# Side-chain swaps in a minibinder against a TFIIB-type zinc ribbon-containing protein

The binder covered two neighboring patches on its target, a TFIIB-type zinc ribbon-containing protein. One consisted of strands and a cysteine-bearing loop, and the other of helices, including the one at the target's C-terminus. The 67-residue minibinder met this surface mainly with its first two helices and the loop connecting them.

Target sequence: MSATPVRFRDPLSKEYEFTDSMLVRCPRCDGMAHFDRRPADAPDAHGMSYRQLRLVCPSCGLVRNSSCAQGRCAHPVLWLRTRTRHGEVWAYNLEHLDLLRRFVAASLRERPPWYERGRKMTYVARLPAWIKRAKNRDEVLRAIDRIRASVLTG

Starting binder sequence: MRPSALLRAIAGAYRALMKGGFTEEERAQIRRRFVRNLRRRAAESGDPEIRRILQYTAEELEAYLEQ

A model of the two together, with the target as the first chain:
């Protein structure tokens, strides 16, 4: 079989960049729902910042609006998750899952020399060792593909 | 809740799903599922006003997503 080497260059994304839009389990019907977090509001007169939250479930029609203090915002149980014998593979949203898939699939994982000088603690750099190991690549890819396929039935 | 608010919320959820790089057939599958779910809930509703809202939302969503 002929294949072009797949190269991954770390886009330097941080994990928190993926947390504004999530696929979650609906608290009412347990189907797939969307959970949205808006950027923190400006601090109020007491110095408190709040984020506006919205959950929408296309299966049962639930719409829930709420707010939380910045730094104290919980999210519902994630939809994009599956267990492997090594641990759980998960993502906040489909863009996040795609980044993970591109990293795992790549045969070459480039780290530019300036990367260490920048001291960036990117999402990819912080991934667990078992996800990064080449011997686990096919198993992790199958897990990611199971997760993605679950959106079609959700 | 007003029908237009429900429609906008569900359309937003649909757009988030389209970021997954699905094929056009997969996208059509998701669209049909959203509309089917609303119609099923309308059929299951014992409240005529809720049934009307859900039916209207399903029809408008179907037209919106076919643009």
């Amino acid at each position: 079989m002929s294949a072009t080497p797949v190269r991954f260059r770390d886009p330097l994304s941080k994990e928190y960049e993926f947390t504004d839009s999530m696929l979650v389990r609906c608290p009412r019907c347990d189907g797939m729902a969307h959970f949205d977090r808006r950027p923190a509001d400006a601090p109020d007169a007491h110095g408190m910042s709040y984020r506006q939250l919205r959950l929408v479930c296309p299966s049962c029609g639930l719409v829930r609006n709420s707010s939380c203090a910045q730094g104290r915002c919980a999210h519902p149980v994630l939809w994009l998750r599956t267990r492997t014998r090594h641990g759980e593979v998960w993502a906040y949203n489909l863009e996040h899952l795609d980044l993970l898939r591109r990293f795992v699939a790549a045969s070459l994982r480039e780290r530019p020399p300036w990367y260490e000088r920048g001291r960036k603690m990117t999402y990819v750099a912080r991934l667990p060792a078992w996800i990064k190991r080449a011997k686990n690549r096919d198993e992790v890819l199958r897990a990611i593909d199971r997760i993605r396929a679950s959106v079609l039935t959700g | 809740m007003r029908p237009s608010a429900l429609l906008r919320a569900i359309a937003g959820a649909y757009r988030a799903l389209m970021k997954g790089g699905f094929t056009e057939e997969e996208r059509a599958q998701i669209r049909r599922r959203f509309v089917r779910n609303l119609r099923r809930r309308a059929a299951e509703s014992g409240d005529p006003e809720i049934r009307r809202i859900l039916q209207y939302t399903a029809e408008e969503l179907e037209a919106y997503l076919e643009q």

All structures, and all gains or losses in binding, were computed rather than measured. Each design introduced one or more swaps into the current lead, the best binder up to that point.

## 1. Ile30Leu

Ile30, in the binder's second helix, rested against target Leu152 and was swapped for leucine. The predicted effect on binding was unfavorable, and the starting sequence remained the current lead. The variant could not be placed reliably on the target, so no contacts were available to explain the loss.

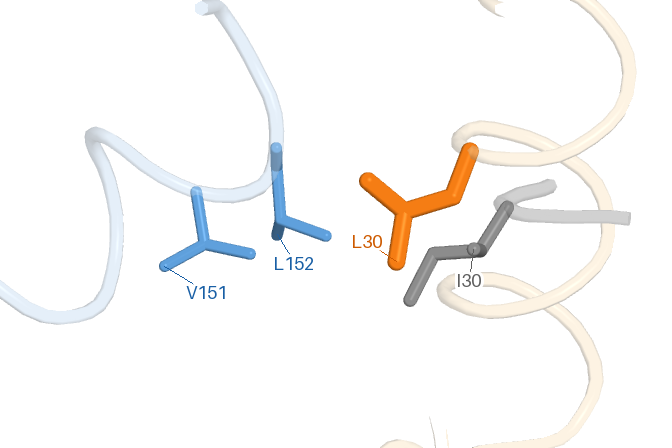
Ile30Leu near target Val151 and Leu152, with the old side chain in gray, the new one in orange and target residues in blue. The close-ups each come from a single predicted structure, whose polar contacts are dashed; the text counts only contacts that most of the models share.

## 2. Arg41Ile

Isoleucine replaced Arg41 of the second helix, which had touched target Cys60, hydrogen-bonded to its backbone and lain near the positive charge of target Arg28. Predicted binding improved greatly, and this design became the current lead. Ile41 gave up the hydrogen bond and sat against target Cys60 and Gly61. Relief of charge repulsion and a close fit to the loop probably both contributed.

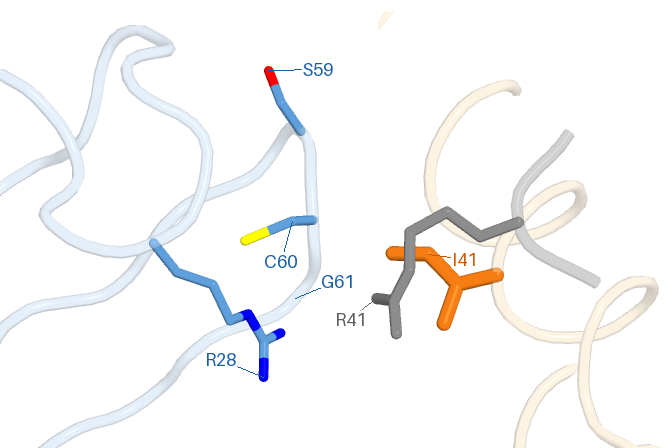
Arg41Ile with target Arg28, Ser59, Cys60 and Gly61.

## 3. Gly12Asn

Gly12, in the first helix, only grazed target His34 before its swap to asparagine. The computed effect was roughly neutral, and the swap was not kept. Asn12 brushed target His34 and Asp36, apparently too lightly for its amide to matter.

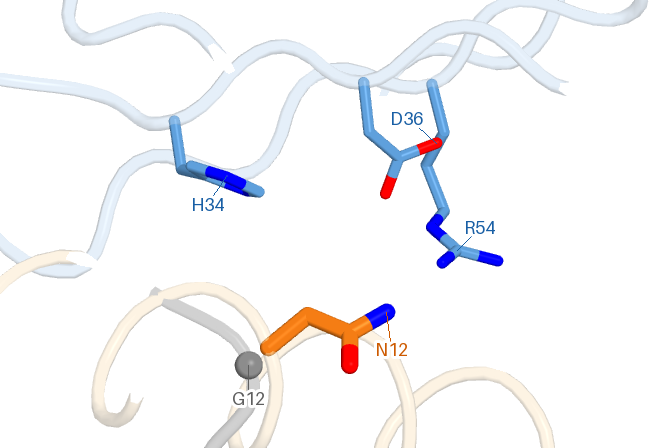
Gly12Asn with target His34, Asp36 and Arg54.

## 4. Ile10Ala/Ala13Leu/Arg33Thr

This design altered both interface helices. In the first, Ile10 had skimmed target Val56 and Ala13 had rested on target His34. In the second, Arg33 had hydrogen-bonded to the backbone of target Val151 and Leu152 and touched Gly154.

The variant was predicted to bind much more loosely and was dropped. Leu13 reached target His34 and Pro58, but Ala10 made no stable contact and Thr33 only grazed target Gly154. Lost hydrogen bonds or crowding at position 13 could have been responsible, though the swaps were not separated.

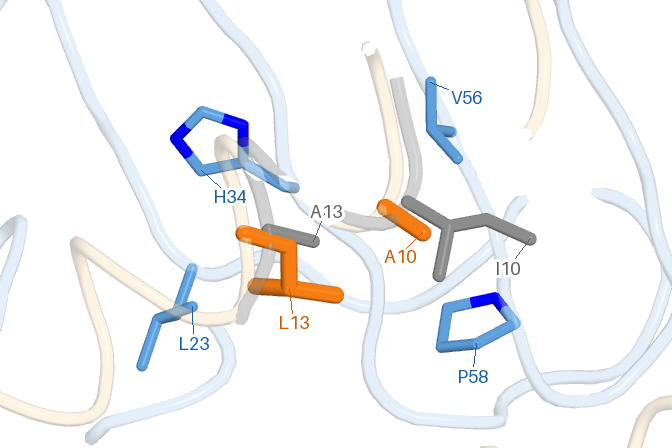
Ala13Leu and Ile10Ala with target Leu23, His34, Val56 and Pro58.

## 5. Gly21Thr/Phe22Leu/Pro48Ala

Two swaps fell in the binder's connecting loop, where Gly21 had brushed target Arg148 and Phe22 had lain against target Arg148, Val151 and Leu152. Pro48, in the third helix, had no lasting target contact.

Versus the current lead, this design bound better in the prediction, and all three swaps were carried forward. The backbone of Thr21 hydrogen-bonded to target Arg148, and Leu22 met target Leu94. The first helix gained contacts with target Val56, Pro58 and Gly61, while binder Lys19 lost its salt bridge to target Glu95 and binder Gly20 its bond to Arg148. The altered loop may have seated that helix better, but no single swap could be credited.

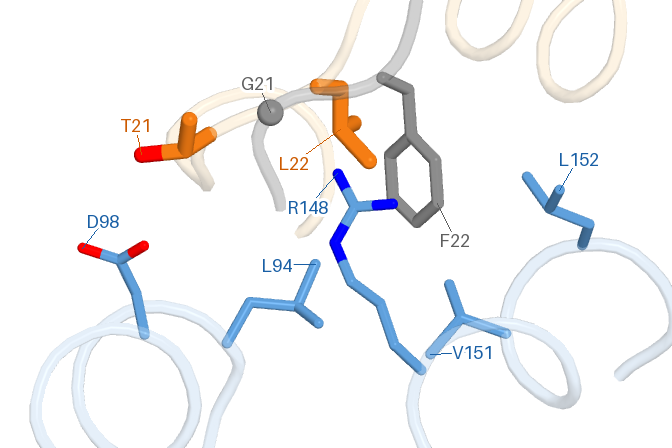
Phe22Leu and Gly21Thr with target Leu94, Asp98, Arg148, Val151 and Leu152.

## 6. Gly20Asn/Arg33Lys/Asn37His

Before these swaps, Gly20 in the connecting loop lightly touched target Leu94. In the second helix, Arg33 hydrogen-bonded to the backbone of target Val151 and Leu152, and Asn37 lay on target Pro58 and Ser59.

The swaps lowered the binder's modelled affinity and were discarded. Asn20 held no contact, Lys33 bonded to the backbone of target Val151 and Gly154, and His37 kept the asparagine's partners. The loop may have needed glycine's flexibility, or lysine may have imitated arginine's hydrogen bonding poorly.

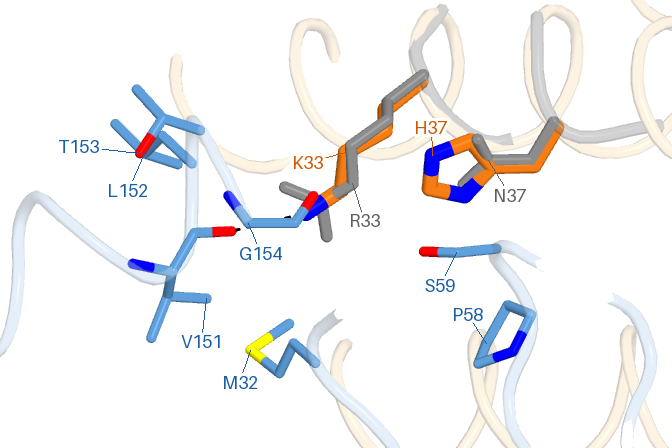
Arg33Lys and Asn37His with target Pro58, Ser59, Val151, Leu152 and Gly154.

## 7. Tyr14Leu/Gly20Ile/Gln29Met

Tyr14 of the first helix had leaned on target Pro58. Gly20 in the loop and Gln29 in the second helix had made only marginal contact, with target Leu94 and Leu152 respectively.

The predicted effect of swapping all three was strongly unfavorable, and none was kept. The binder sat differently, with Ile20 on target Val56 and Val63, Met29 on target Met32, Ala33, His34 and Pro58, and Leu14 disengaged. These new hydrophobic contacts seemed a poor substitute for the original arrangement.

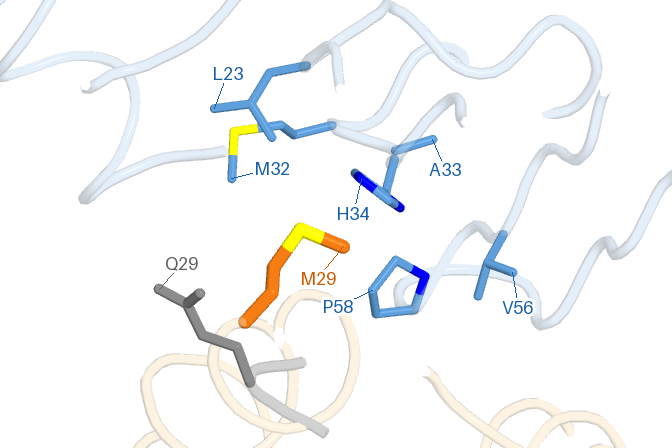
Gln29Met with target Met32, Ala33, His34 and Pro58, the old binder superimposed on the new pose.

## 8. Phe34Trp

Binder Phe34, in the second helix, had no persistent target contact in the current lead and was swapped for tryptophan. Computed binding deteriorated, so phenylalanine stayed. Trp34 reached target Pro58, and contacts formed elsewhere with target Leu94 and Asp98. However, binder Leu6, Tyr14 and Leu17 left target Gly61, Pro58 and Met32 respectively, suggesting that the larger ring disturbed the first helix.

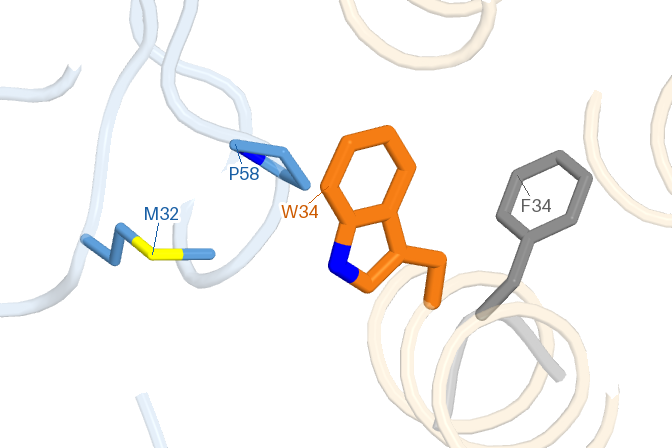
Phe34Trp with target Met32 and Pro58.

## 9. Leu22Phe/Gln29Asn/Arg40Lys

Loop residue Leu22, which touched target Leu94, reverted to phenylalanine. The other swaps fell in the second helix, where Gln29 had grazed target Leu152 and Arg40 had hydrogen-bonded to the backbone of target Ser59.

The combination was about neutral for predicted binding and was not adopted. Phe22 spanned target Leu94, Arg148, Val151 and Leu152, Lys40 preserved the hydrogen bond, and Asn29 made no stable contact. Losses between the first helix and target Val56, Gly61 and Val151 may have offset the ring's wider reach.

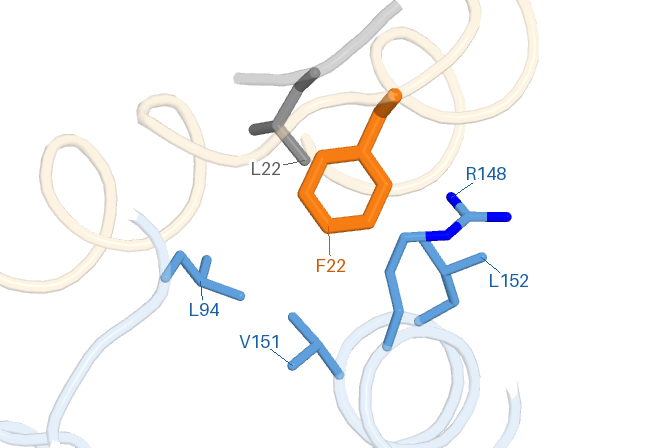
Leu22Phe with target Leu94, Arg148, Val151 and Leu152.

## 10. Ala13Tyr

Tyrosine replaced Ala13, which had sat in the first helix against target Val56 and Pro58. This design was predicted to bind far more weakly and was set aside. Tyr13 touched target His34, Val56 and Pro58 and hydrogen-bonded to the backbone of target Met32, yet binder Leu6, Ile10 and Tyr14 lost their packing. The bulky ring probably propped the rest of the helix away from the surface.

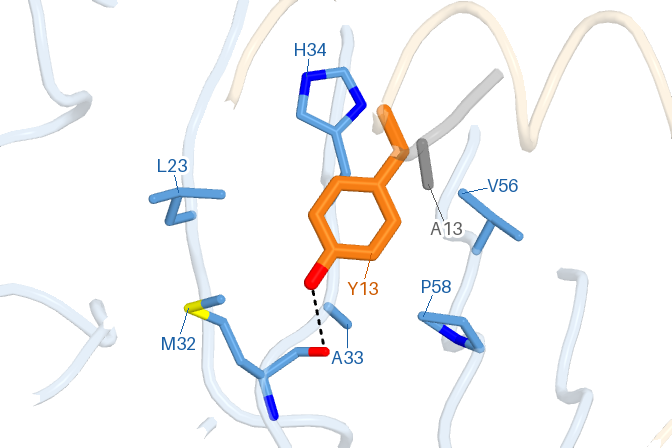
Ala13Tyr with target Met32, His34, Val56 and Pro58.

## 11. Ile41Leu

Binder Ile41, lying across target Ser59, Cys60 and Gly61, was swapped for its isomer leucine. Versus the current lead, modelled binding was much worse, and isoleucine was retained. Leu41 still met Cys60 and Gly61 but not Ser59. Binder Phe34 gained target Pro58, whereas binder Ala13, Tyr14 and Leu22 lost contacts. Hydrophobicity alone was evidently insufficient, and isoleucine's branching next to the backbone may have matched this loop better.

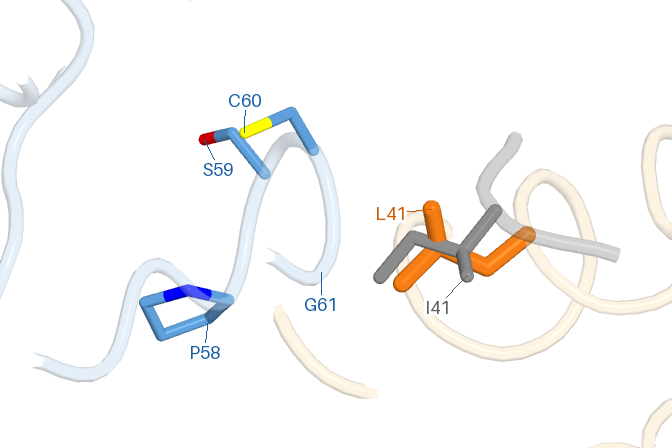
Ile41Leu with target Pro58, Ser59, Cys60 and Gly61.

## 12. Asn37His

Binder Asn37, which rested on target Pro58 and Ser59, was again swapped for histidine, this time alone. Predicted affinity was essentially unchanged, and the current lead stood. His37 kept both partners, with mixed gains and losses elsewhere. This tolerance suggested that the loss in design 6 involved Gly20Asn, Arg33Lys or both.

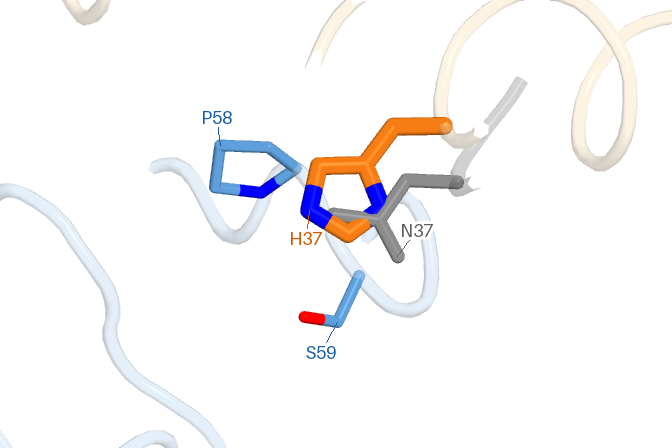
Asn37His with target Pro58 and Ser59.

## 13. Ala9Trp/Ala16Thr/Ile41Met

Ala9 and Ala16 of the first helix had contacted target Val56 and His34 respectively, while binder Ile41 had covered target Ser59 through Gly61.

The computed effect of the three swaps was highly unfavorable, and they were dropped. Trp9 spread over target Arg54, Val56 and Val63, Thr16 merely brushed target Ser21, and Met41 kept only target Cys60 and Gly61. Binder Leu6, Ile10 and Ala13 lost contacts. Bulk beneath the first helix and the removal of Ile41 were both plausible causes.

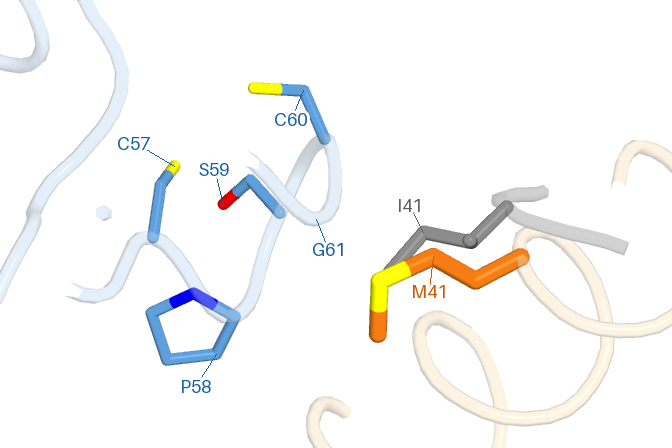
Ile41Met with target Cys57, Pro58, Ser59, Cys60 and Gly61.

## 14. Thr21Ile

Thr21 in the connecting loop, whose backbone hydrogen-bonded to target Arg148, was swapped for isoleucine. Predicted binding improved, making this design the current lead. Ile21 preserved that bond and added packing against target Asp98. Binder Leu17, Gln29 and Phe34 engaged target Leu94, Leu152 and Pro58 respectively, although binder Met1, Tyr14 and Leu17 also gave up contacts. The larger branched side chain may have settled the loop against the target's helices.

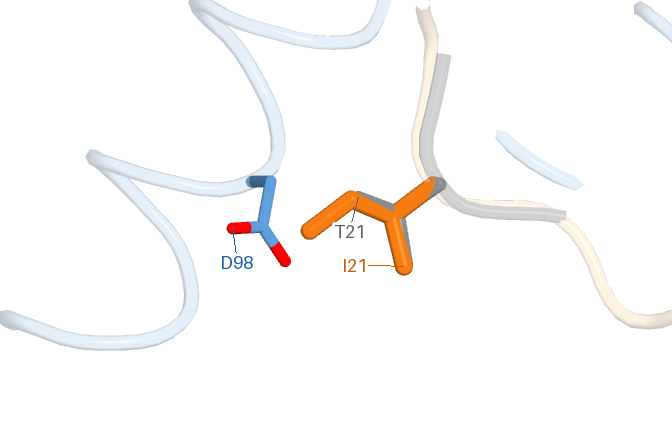
Thr21Ile with target Asp98.

## 15. Ala9Val

Valine replaced Ala9, which faced target Val56 from the first helix. The effect on modelled binding was strongly unfavorable, so alanine stayed. Val9 still touched Val56 and binder Leu17 regained target Met32, but binder Leu6 and Phe34 lost target Gly61 and Pro58 respectively. There was probably little room for added bulk, and valine also suits helices less well than alanine.

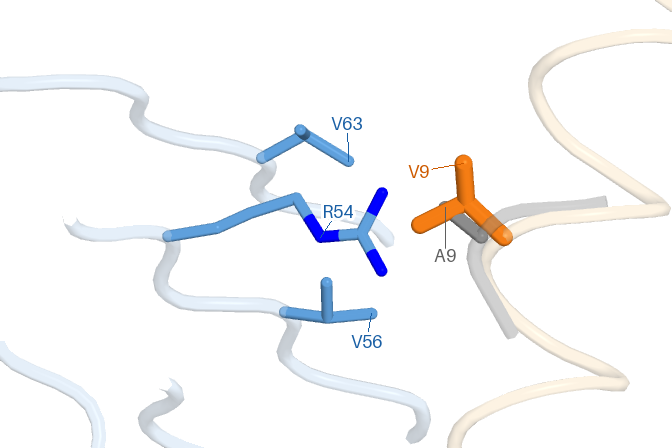
Ala9Val with target Arg54, Val56 and Val63.

## 16. Leu17Ala/Glu26Asp/Phe34Met

Leu17 of the first helix had bridged the two patches through target Leu23, Leu94 and Val151. In the second helix, Glu26 had formed a salt bridge with target Arg148 and touched Leu152, while binder Phe34 had rested on target Pro58.

With all three swapped, the binder was predicted to hold the target much more loosely, and the design was discarded. The binder shifted, Ala17 made only glancing contacts, Asp26 kept Leu152 without the salt bridge, and Met34 had no stable partner. The smaller side chains probably fell short of the surface, though their separate costs were unresolved.

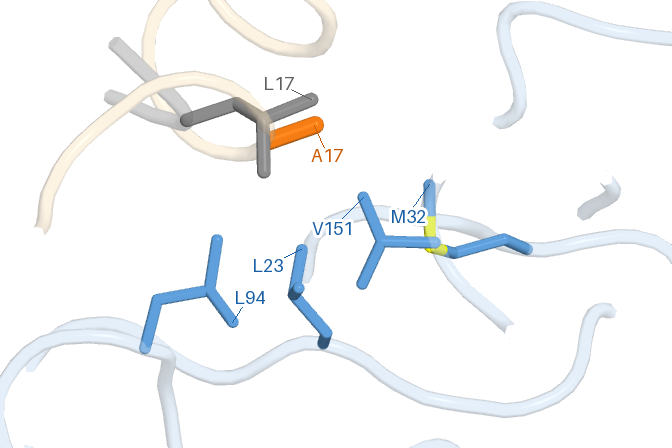
Leu17Ala with target Leu23, Met32, Leu94 and Val151.

## 17. Leu6Ser/Ile21Glu/Asn37Trp

Leu6 of the first helix had covered target Gly61, and loop residue Ile21 had engaged target Asp98 and Arg148. Asn37 of the second helix had only skimmed target Pro58 and Ser59.

Versus the current lead, the variant bound far worse in the computation and was not kept. No dependable bound arrangement emerged, so contacts could not explain the result. On chemical grounds, serine removed hydrophobic surface, glutamate risked repulsion from target Asp98, and tryptophan added considerable bulk.

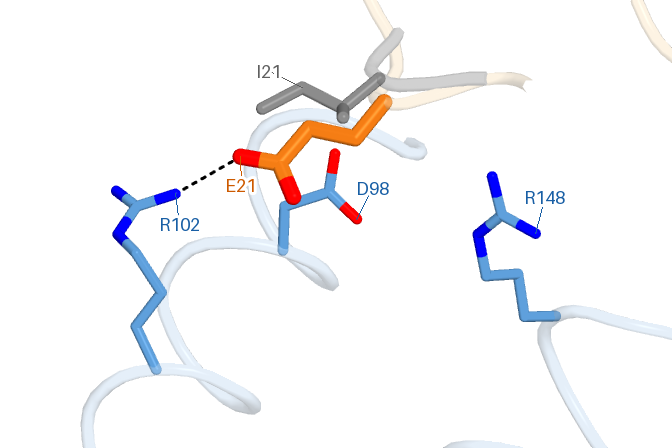
Ile21Glu with target Asp98, Arg102 and Arg148.

## 18. Ile41Ser

Serine replaced binder Ile41, which had lain along target Ser59, Cys60 and Gly61. The swap reduced predicted affinity and was not adopted. Ser41 hydrogen-bonded to the backbone of Ser59, and binder Asn37 also bonded to that residue, while binder Arg40 ceased to. The polar contacts apparently did not repay the lost packing. The penalty was nevertheless milder than leucine's in an earlier lead, again pointing to shape.

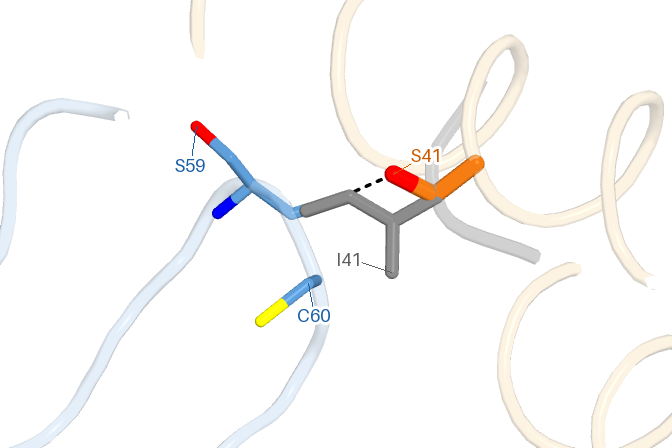
Ile41Ser with target Ser59 and Cys60, the old binder superimposed on the new pose.

## 19. Arg40Leu

Arg40 of the second helix, hydrogen-bonded to the backbone of target Ser59, was swapped for leucine. The predicted effect was close to null, and the current lead was unchanged. Leu40 made no lasting target contact, while binder Asn37 settled against Ser59. The hydrogen bond was probably of little value or readily compensated.

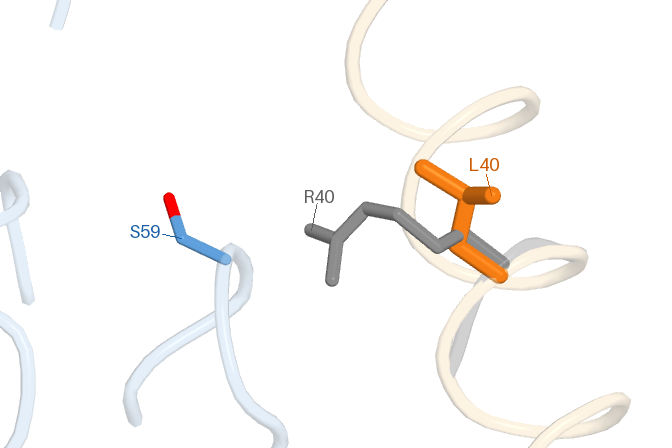
Arg40Leu with target Ser59.

## The final binder and the target's preferences

Design 14 was the best overall, carrying Gly21Ile/Phe22Leu/Arg41Ile/Pro48Ala relative to the start. It was predicted to bind far better than the starting binder, and its interface was modelled with confidence.

Final binder sequence: MRPSALLRAIAGAYRALMKGILTEEERAQIRRRFVRNLRRIAAESGDAEIRRILQYTAEELEAYLEQ

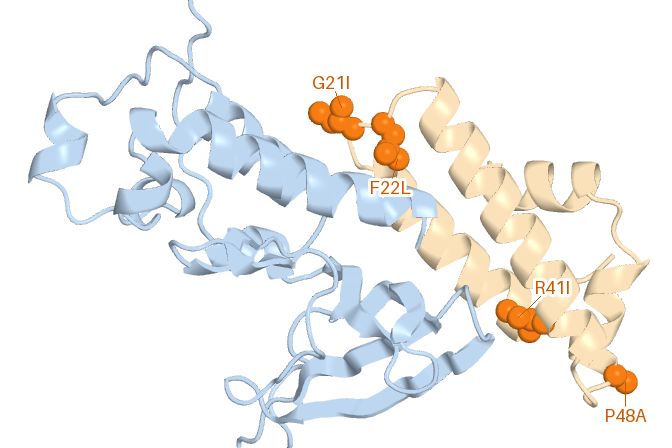
The final complex, with the target in pale blue, the binder in pale orange and the side chains that differ from the start as orange spheres.

On the target's strands and cysteine-bearing loop, the predictions favored a closely seated first helix. Binder Ala9, Ala13 and Ala16 lay over target Val56 and His34, while Leu6 and Ile10 reached target Gly61 and Pro58. In the second helix, isoleucine was preferred at position 41 over arginine, leucine and serine, and phenylalanine at position 34 over tryptophan.

On the target's helices, the predictions favored isoleucine over threonine at binder position 21, beside a hydrophobic residue at 22. They also supported keeping hydrophobic Leu17, flexible Gly20, acidic Glu26 opposite target Arg148, and Arg33 for hydrogen bonds to the target's C-terminal backbone, although these four were changed only in combinations. Binder positions 12, 37 and 40 tolerated the single swaps tried.

The changes the predictions argued against were added bulk at binder positions 9 and 13, leucine in place of isoleucine at 30 or 41, and probably positive charge near target Arg28. A side chain that gained contacts of its own often did so while others along the interface were lost.